The target was the DUF7226 domain-containing protein from Enterococcus cecorum.

Target sequence: MGLVEKYDNNSRLTSFGKTVKAEEDIYLKNILLIKSILKKRIFRDAFIEYLLYEEINKNKTVRKLMELYKINDTTAQRRFNTIKSWIEWIFLFTNND

Starting minibinder sequence: SARARYRRNKRALEAFFAREEPRFYADARRARGPATGEEREEERRAFAKEKRFFMRFFDEGRGRGLALVMEAYLIAKEGTVGHLAQ

Predicted complex (target, then binder):
């Protein structure tokens, strides 16, 4: 399957070749995303807590969100859930080799 | 070859962390002052966990993105040292 480009004059990437290229692009995007996340104080703090303790302190993070972004408790709890999901996804990505 | 690049870059990353370990402890010392045995053990565990995460992430990339992984670690270290100093 992955040998079509060897025999074609103007061959295009095979479905397999496109799949392999997409995976490379995903890794590079993910490392850049992780780097970007680590530059943001709230995300970095959550990442470190999860790294060290395998959990994120919800009340502490919600209070930080309210103070930093001047948002109410309900909005801060929604943002916390989003942050938690992103952090958990990052760690699943590195564990799912 | 990709295998040779992977092995070369993995050795480079291992060497990077070997150099960074004493720097991590020095940064923690500067931020926290003199340390008890318990605090030193905490710092060792924190470095080990951080190194393990980035080594696993590097393995997912199969030898690619060496500089980006090193940069990401250095940013994460700032947060970890700050957390330990609280």
């Amino acid at each position: 399957m992955g040998l079509v480009e060897k025999y074609d004059n103007n061959s295009r990437l095979t479905s397999f070749g496109k799949t392999v290229k997409a995976e490379e692009d995903i890794y590079l995007k993910n490392i850049l995303l992780i780097k970007s996340i680590l530059k943001k104080r709230i995300f970095r703090d959550a990442f470190i807590e999860y790294l060290l303790y395998e959990e994120i302190n919800k009340n502490k993070t919600v209070r930080k969100l309210m103070e930093l972004y001047k948002i109410n408790d309900t909005t801060a709890q929604r943002r916390f859930n989003t942050i938690k999901s992103w952090i958990e996804w990052i760690f699943l990505f590195t564990n799912n080799d | 070859s990709a295998r040779a690049r992977y092995r070369r870059n993995k050795r480079a990353l291992e060497a990077f962390f070997a150099r960074e370990e004493p720097r991590f402890y020095a940064d923690a010392r500067r931020a926290r002052g003199p340390a008890t045995g318990e605090e030193r053990e905490e710092e060792r565990r924190a470095f080990a966990k951080e190194k393990r995460f980035f080594m696993r992430f590097f393995d997912e990339g199969r030898g690619r993105g060496l500089a980006l992984v090193m940069e990401a670690y250095l940013i994460a270290k700032e947060g970890t040292v700050g957390h330990l100093a609280q």

All structures and binding outcomes described here were computed, and none was measured experimentally.

The first design carried A72Y, and its predicted binding fell far short of the reference, meaning the best design so far, here the starting binder. In binder helix 3, A72 had only grazed target L38. The tyrosine reached target I34, L38 and T94 and hydrogen-bonded to T94, but the binder shifted, and its F53 and F57 lost some of their packing. The ring probably needed more room than the site offered.

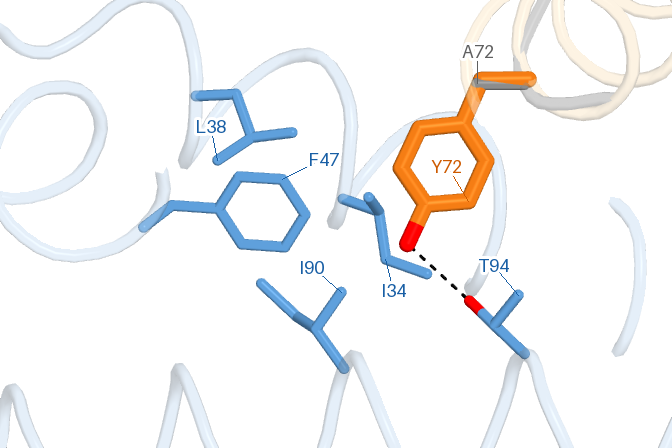
A72Y near target I34, L38 and T94, with the old binder laid onto the new pose, the old side chain gray, the new one orange and target residues blue. Each close-up shows one of several predicted models, with close polar atoms joined by dashes; some don't hold up in repeat predictions, and the text doesn't count them.

The K49V variant was predicted to bind less tightly than the reference. In binder helix 2, K49 had lain against target L51 and L52 and hydrogen-bonded to the L52 backbone. Valine kept only the L51 contact, suggesting that lysine's reach and its amino group were useful here.

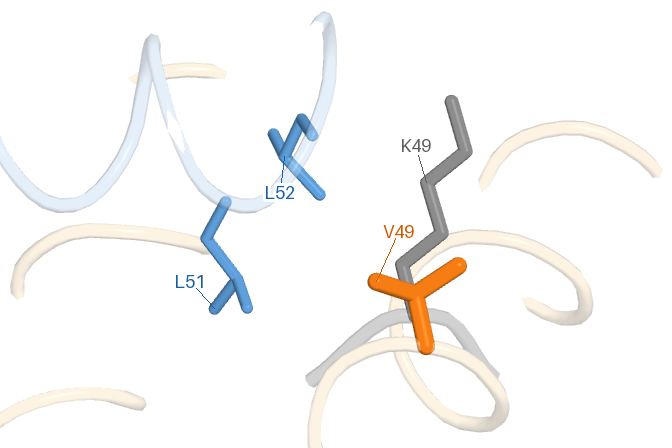
K49V beside target L51 and L52.

For the binder carrying G79E, predicted association was strongly disfavored relative to the reference. G79, in helix 3, had sat just within reach of target R44 and I48. The variant could not be placed reliably on the target, so its contacts were unknown, though a side chain may have crowded a spot where glycine fitted.

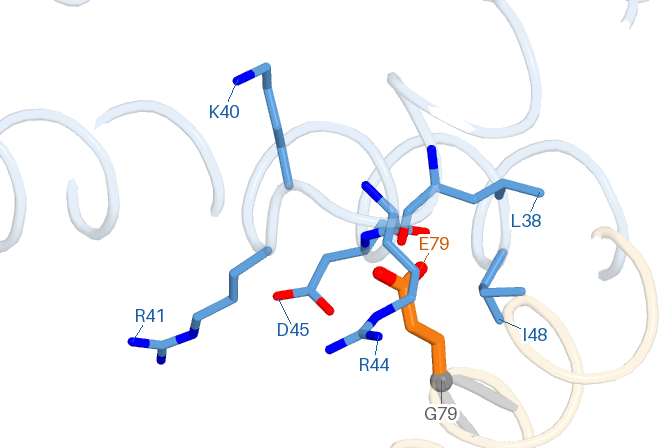
G79E laid onto the earlier design's pose, near target R44, D45 and I48.

The E60R variant outperformed the reference in predicted binding. In helix 2, E60 had held its negative charge close to that of target D97. Arginine instead rested against target F93 and hydrogen-bonded to its backbone, so the gain plausibly came from exchanging a repulsion for an attraction. This design became the reference.

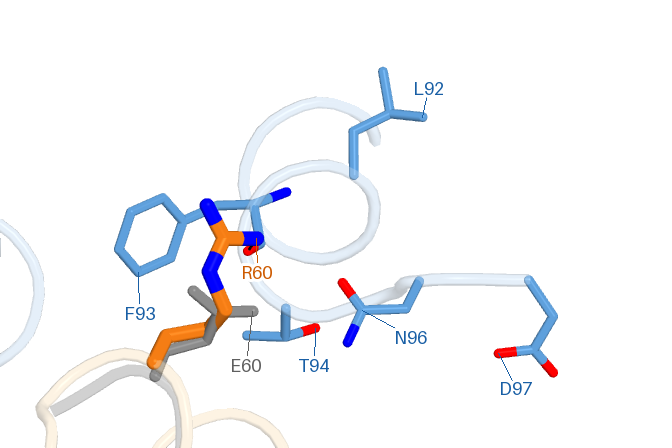
E60R with target F93, N96 and D97.

With E50L added, the modelled complex bound more tightly than the reference. Both side chains at this helix 2 position touched target L51, but leucine offered a nonpolar partner and probably avoided the cost of partly shielding a charge from water. Although binder I75 lost contact with target K39, E50L was carried forward alongside E60R.

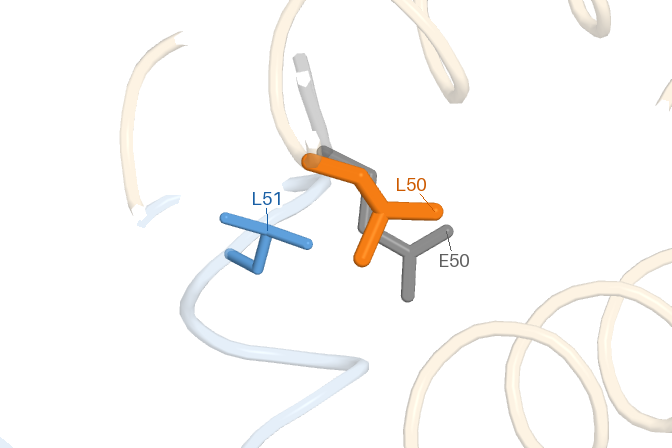
E50L beside target L51.

For the A76Y design, computed association was far less favorable than for the reference. In helix 3, A76 had nestled against target L38. Tyrosine added target F47, but binder F53 and F57 lost contact with target I34 and N30, respectively. As at position 72, a large ring in place of alanine appeared to disturb the surrounding fit.

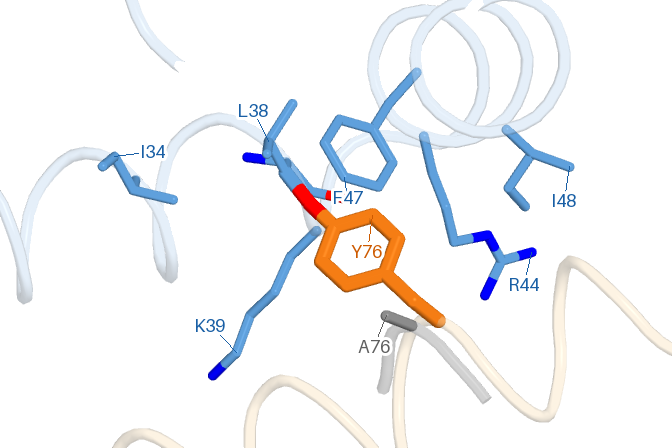
A76Y among target I34, L38 and F47.

The predicted binding of G65F+T80L surpassed that of the reference. In the binder's loop, G65 had made no lasting contact, whereas phenylalanine covered target L28 and I31. In helix 3, T80 had only brushed target I48 and L52, whereas leucine packed against both. Binder R60 and R62 also gained hydrogen bonds to target Y27. Covering more nonpolar surface probably helped, though neither mutation could be credited alone. Both joined E50L and E60R in the new reference.

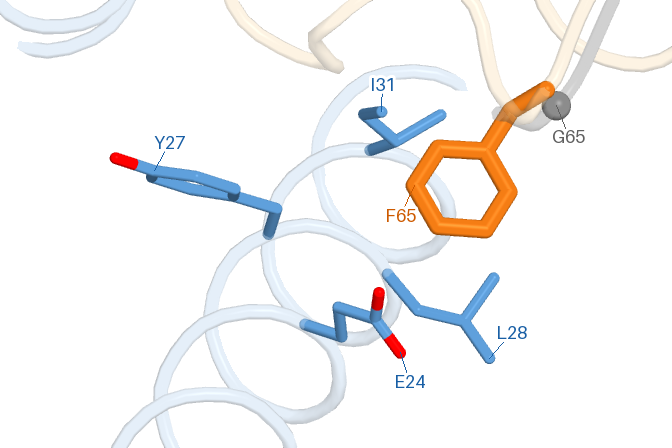
G65F with target Y27, L28 and I31.

The R40A variant was expected to bind about as tightly as the reference. Neither arginine nor alanine at this helix 2 position kept any contact with the target, which likely explained the indifference. As with any tie, the reference stayed unchanged.

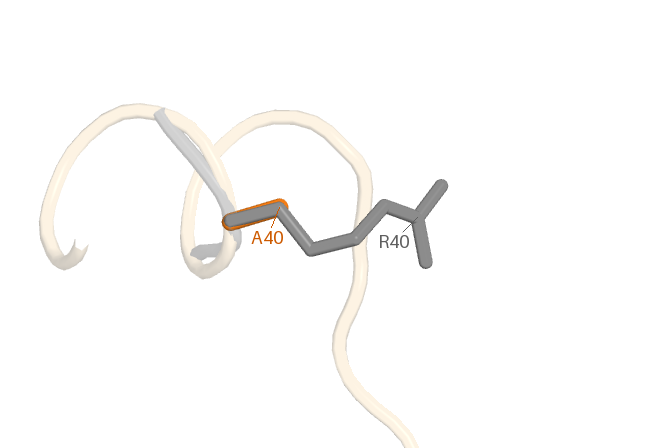
R40A, with no target residue near enough to be drawn.

For the binder carrying F57Y, predicted association was on par with the reference. In helix 2, F57 had contacted target I31, I34 and T94. Tyrosine kept these, added target Y27, N30 and F93, and hydrogen-bonded to the backbones of Y27 and I31. Meanwhile, binder R62 let go of target Y27, and binder R60 stopped packing against target F93, so gains and losses may have cancelled.

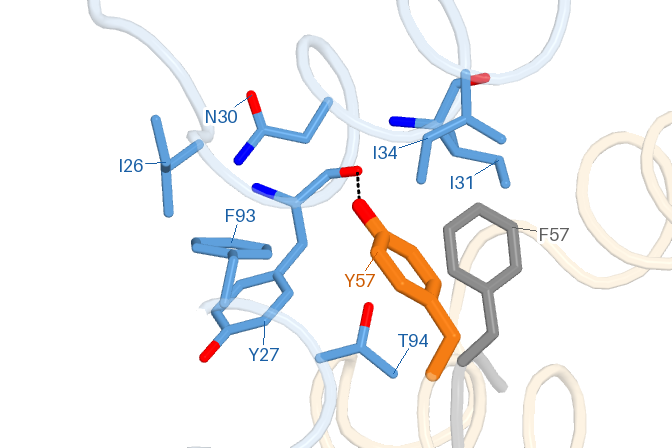
F57Y among target Y27, I31, I34 and T94.

The F57N variant roughly matched the reference in computed binding. Asparagine gave up the ring's packing against target I31 and I34 but hydrogen-bonded to target N30 and T94, while binder F53 and F54 picked up I34. The site evidently offered both polar and nonpolar partners, which could explain why such different side chains served equally well.

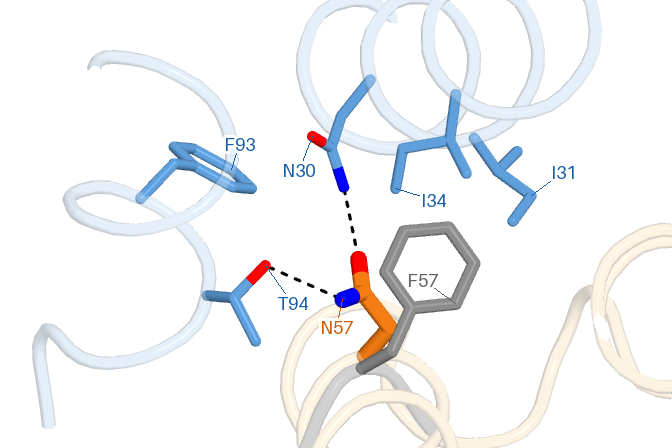
F57N with target N30, I34 and T94.

The I75D complex was predicted to be about as tight as the reference. In helix 3, I75 had lain across target K35, L38 and K39. Aspartate retained only K39, with which it formed a salt bridge. That charge pairing, together with new contacts made by binder F53 and F57, may have offset the lost packing.

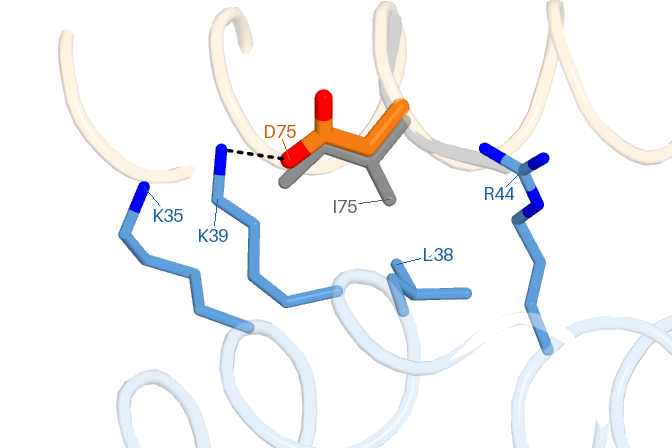
I75D near target K35, L38 and K39.

For R64N+G79Y, modelled association was heavily disfavored relative to the reference. Binder loop residue R64 had formed a salt bridge with target E24, which asparagine scarcely reached. Tyrosine at 79 pressed against target R44, and binder R60 and R62 lost their hydrogen bonds to target Y27. Crowding at 79 would agree with the G79E result, but the effects of the two mutations could not be separated.

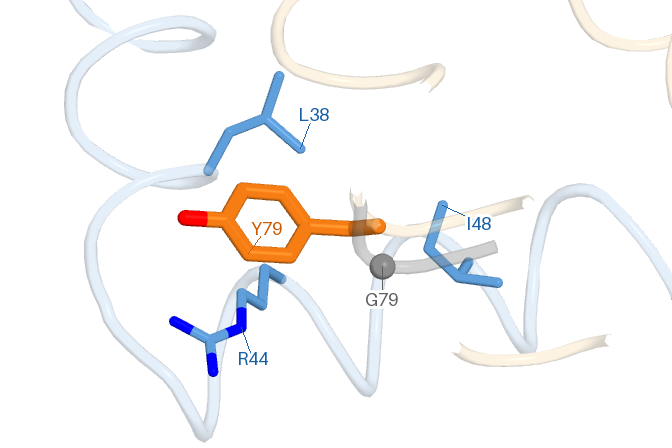
G79Y beside target L38, R44 and I48.

The L80H variant underperformed the reference by a wide margin in predicted binding. Binder L80 had covered target I48 and L52, and with histidine in its place no dependable arrangement of the complex emerged. A polar ring was presumably a poor partner for these two aliphatic side chains.

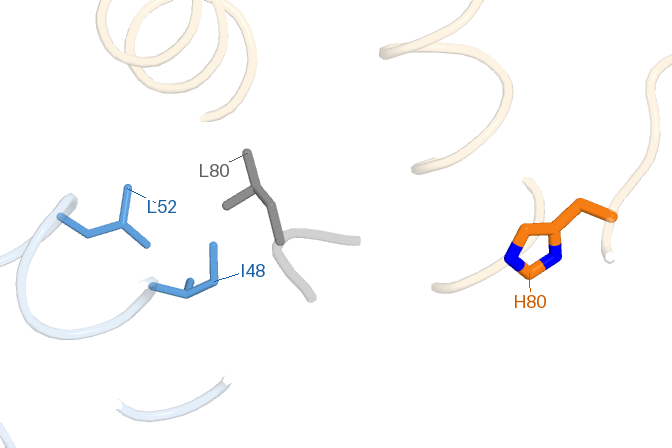
L80H laid onto the earlier design's pose, beside target I48 and L52.

The L68W+L80W design was expected to bind less tightly than the reference. Both positions lay in helix 3. At 68, tryptophan kept target L32 but exchanged I31 for L28, and at 80 it kept target L52 but lost I48. The broad rings may have fitted these surfaces less well than leucine, although either mutation could have caused the decline.

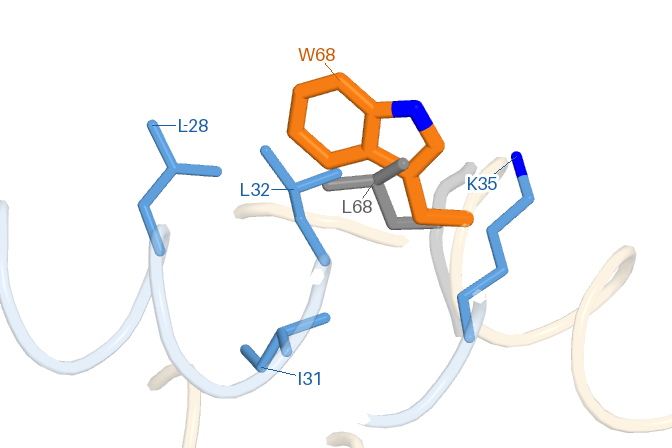
L68W with target L28, I31 and L32.

For the binder carrying F54V+R64Y, computed association was comparable to that of the reference. In helix 2, F54 had only skimmed target L38 and F47, and valine made no sustained contact. In the loop, tyrosine lost arginine's salt bridge and hardly touched target E24. That bridge therefore seemed dispensable, at least here, where binder F65 gained target Y27 and binder Q86 hydrogen-bonded to target K60.

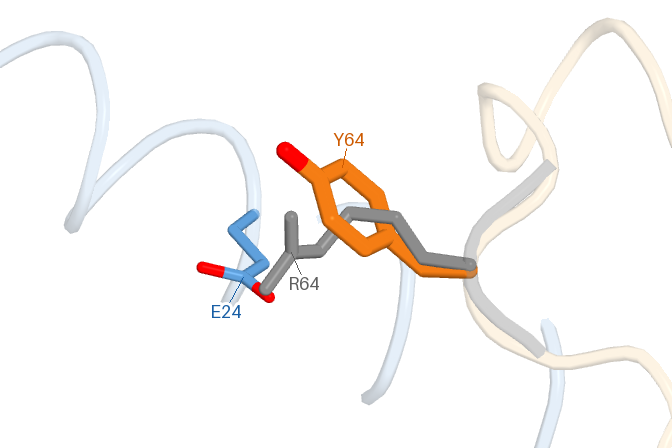
R64Y beside target E24.

The predicted binding of A26R+I75L paralleled that of the reference. Position 26, in binder helix 1, had no regular target partner before or after. Leucine at 75 held target L38 and K39 but lost K35. A change outside the interface and a swap between similar nonpolar residues apparently had little net effect.

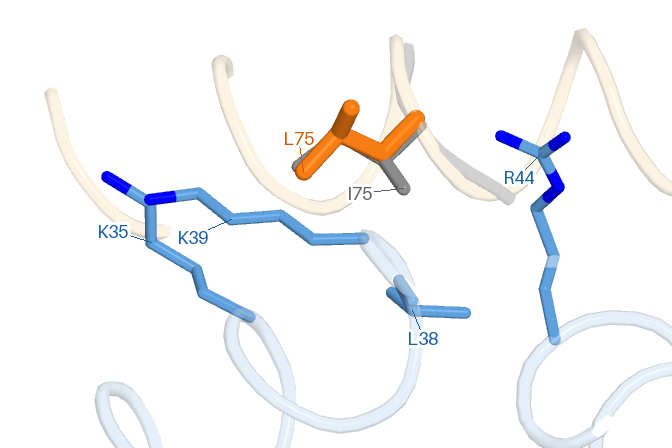
I75L near target K35, L38 and K39.

With I75L+G79R, the modelled complex bound less tightly than the reference. Leucine preserved isoleucine's contacts with target K35, L38 and K39. Unlike glycine, arginine at 79 packed against target R44 and I48 and formed a salt bridge with target D45, but it also brought a positive charge close to R44. Because I75L had been tolerated in the previous design, G79R was the likelier cause. Acidic, aromatic and basic residues at 79 had all accompanied declines, pointing to limited space more than to charge alone.

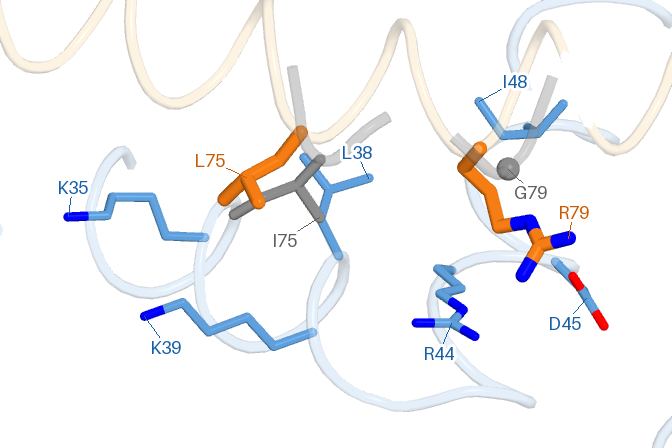
I75L+G79R with target L38, K39, R44, D45 and I48.

For the R56H design, predicted association was level with the reference. In helix 2, R56 had hydrogen-bonded to target N95, whereas the shorter histidine made only glancing contact with target T94 and N95. Binder R64 also lost its salt bridge to target E24, suggesting that neither polar link was essential.

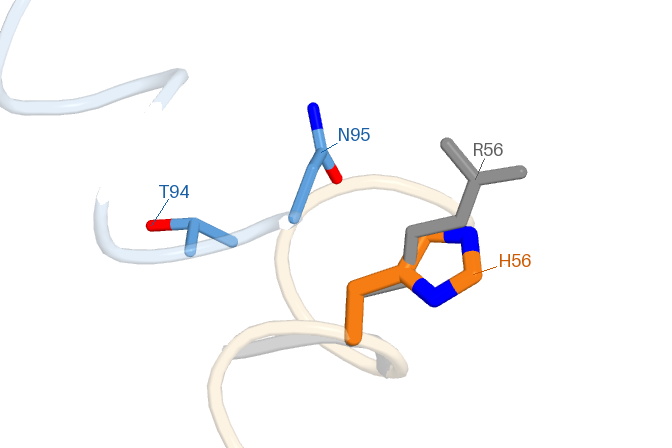
R56H beside target T94 and N95.

The best design overall carried E50L+E60R+G65F+T80L. Its interface was modelled with confidence, and its predicted binding was far better than that of the starting binder.

Final sequence: SARARYRRNKRALEAFFAREEPRFYADARRARGPATGEEREEERRAFAKLKRFFMRFFDRGRGRFLALVMEAYLIAKEGLVGHLAQ

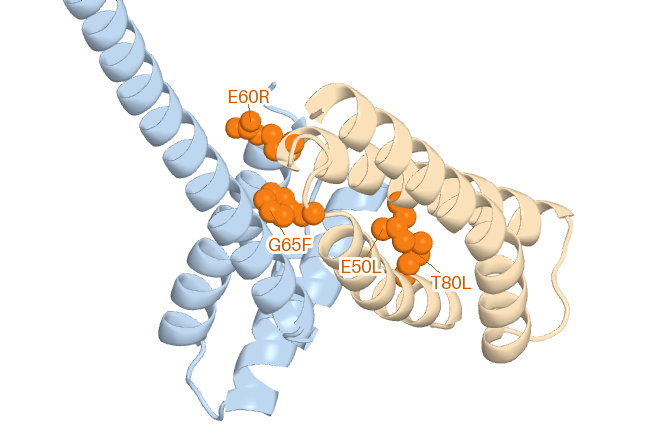
The whole final complex, with the target pale blue, the binder pale orange and the side chains that differ from the start shown as orange spheres.

For this target, the predictions favored broad nonpolar coverage by side chains sized to their sites. Binder L50 met target L51, and binder F53, never varied, lay against target F47, L51, I90, F91 and T94. Binder F65 and L68 together covered target L28, I31 and L32, while binder L80 and H83 shared target I48 and L52. Among polar residues, the predictions preferred lysine to valine at binder position 49 and arginine to glutamate at 60, in each case a long side chain able to hydrogen-bond to the target backbone. Binder positions 56, 57, 64 and 75 were more permissive, accepting alternatives without a clear gain.

The predictions disfavored an acidic residue near target D97 or against target L51, histidine at binder position 80, and tryptophans at 68 and 80 together. They also favored keeping the small residues of binder helix 3, A72, A76 and G79, since every design that enlarged one of them fared worse, even when the new side chain made additional contacts.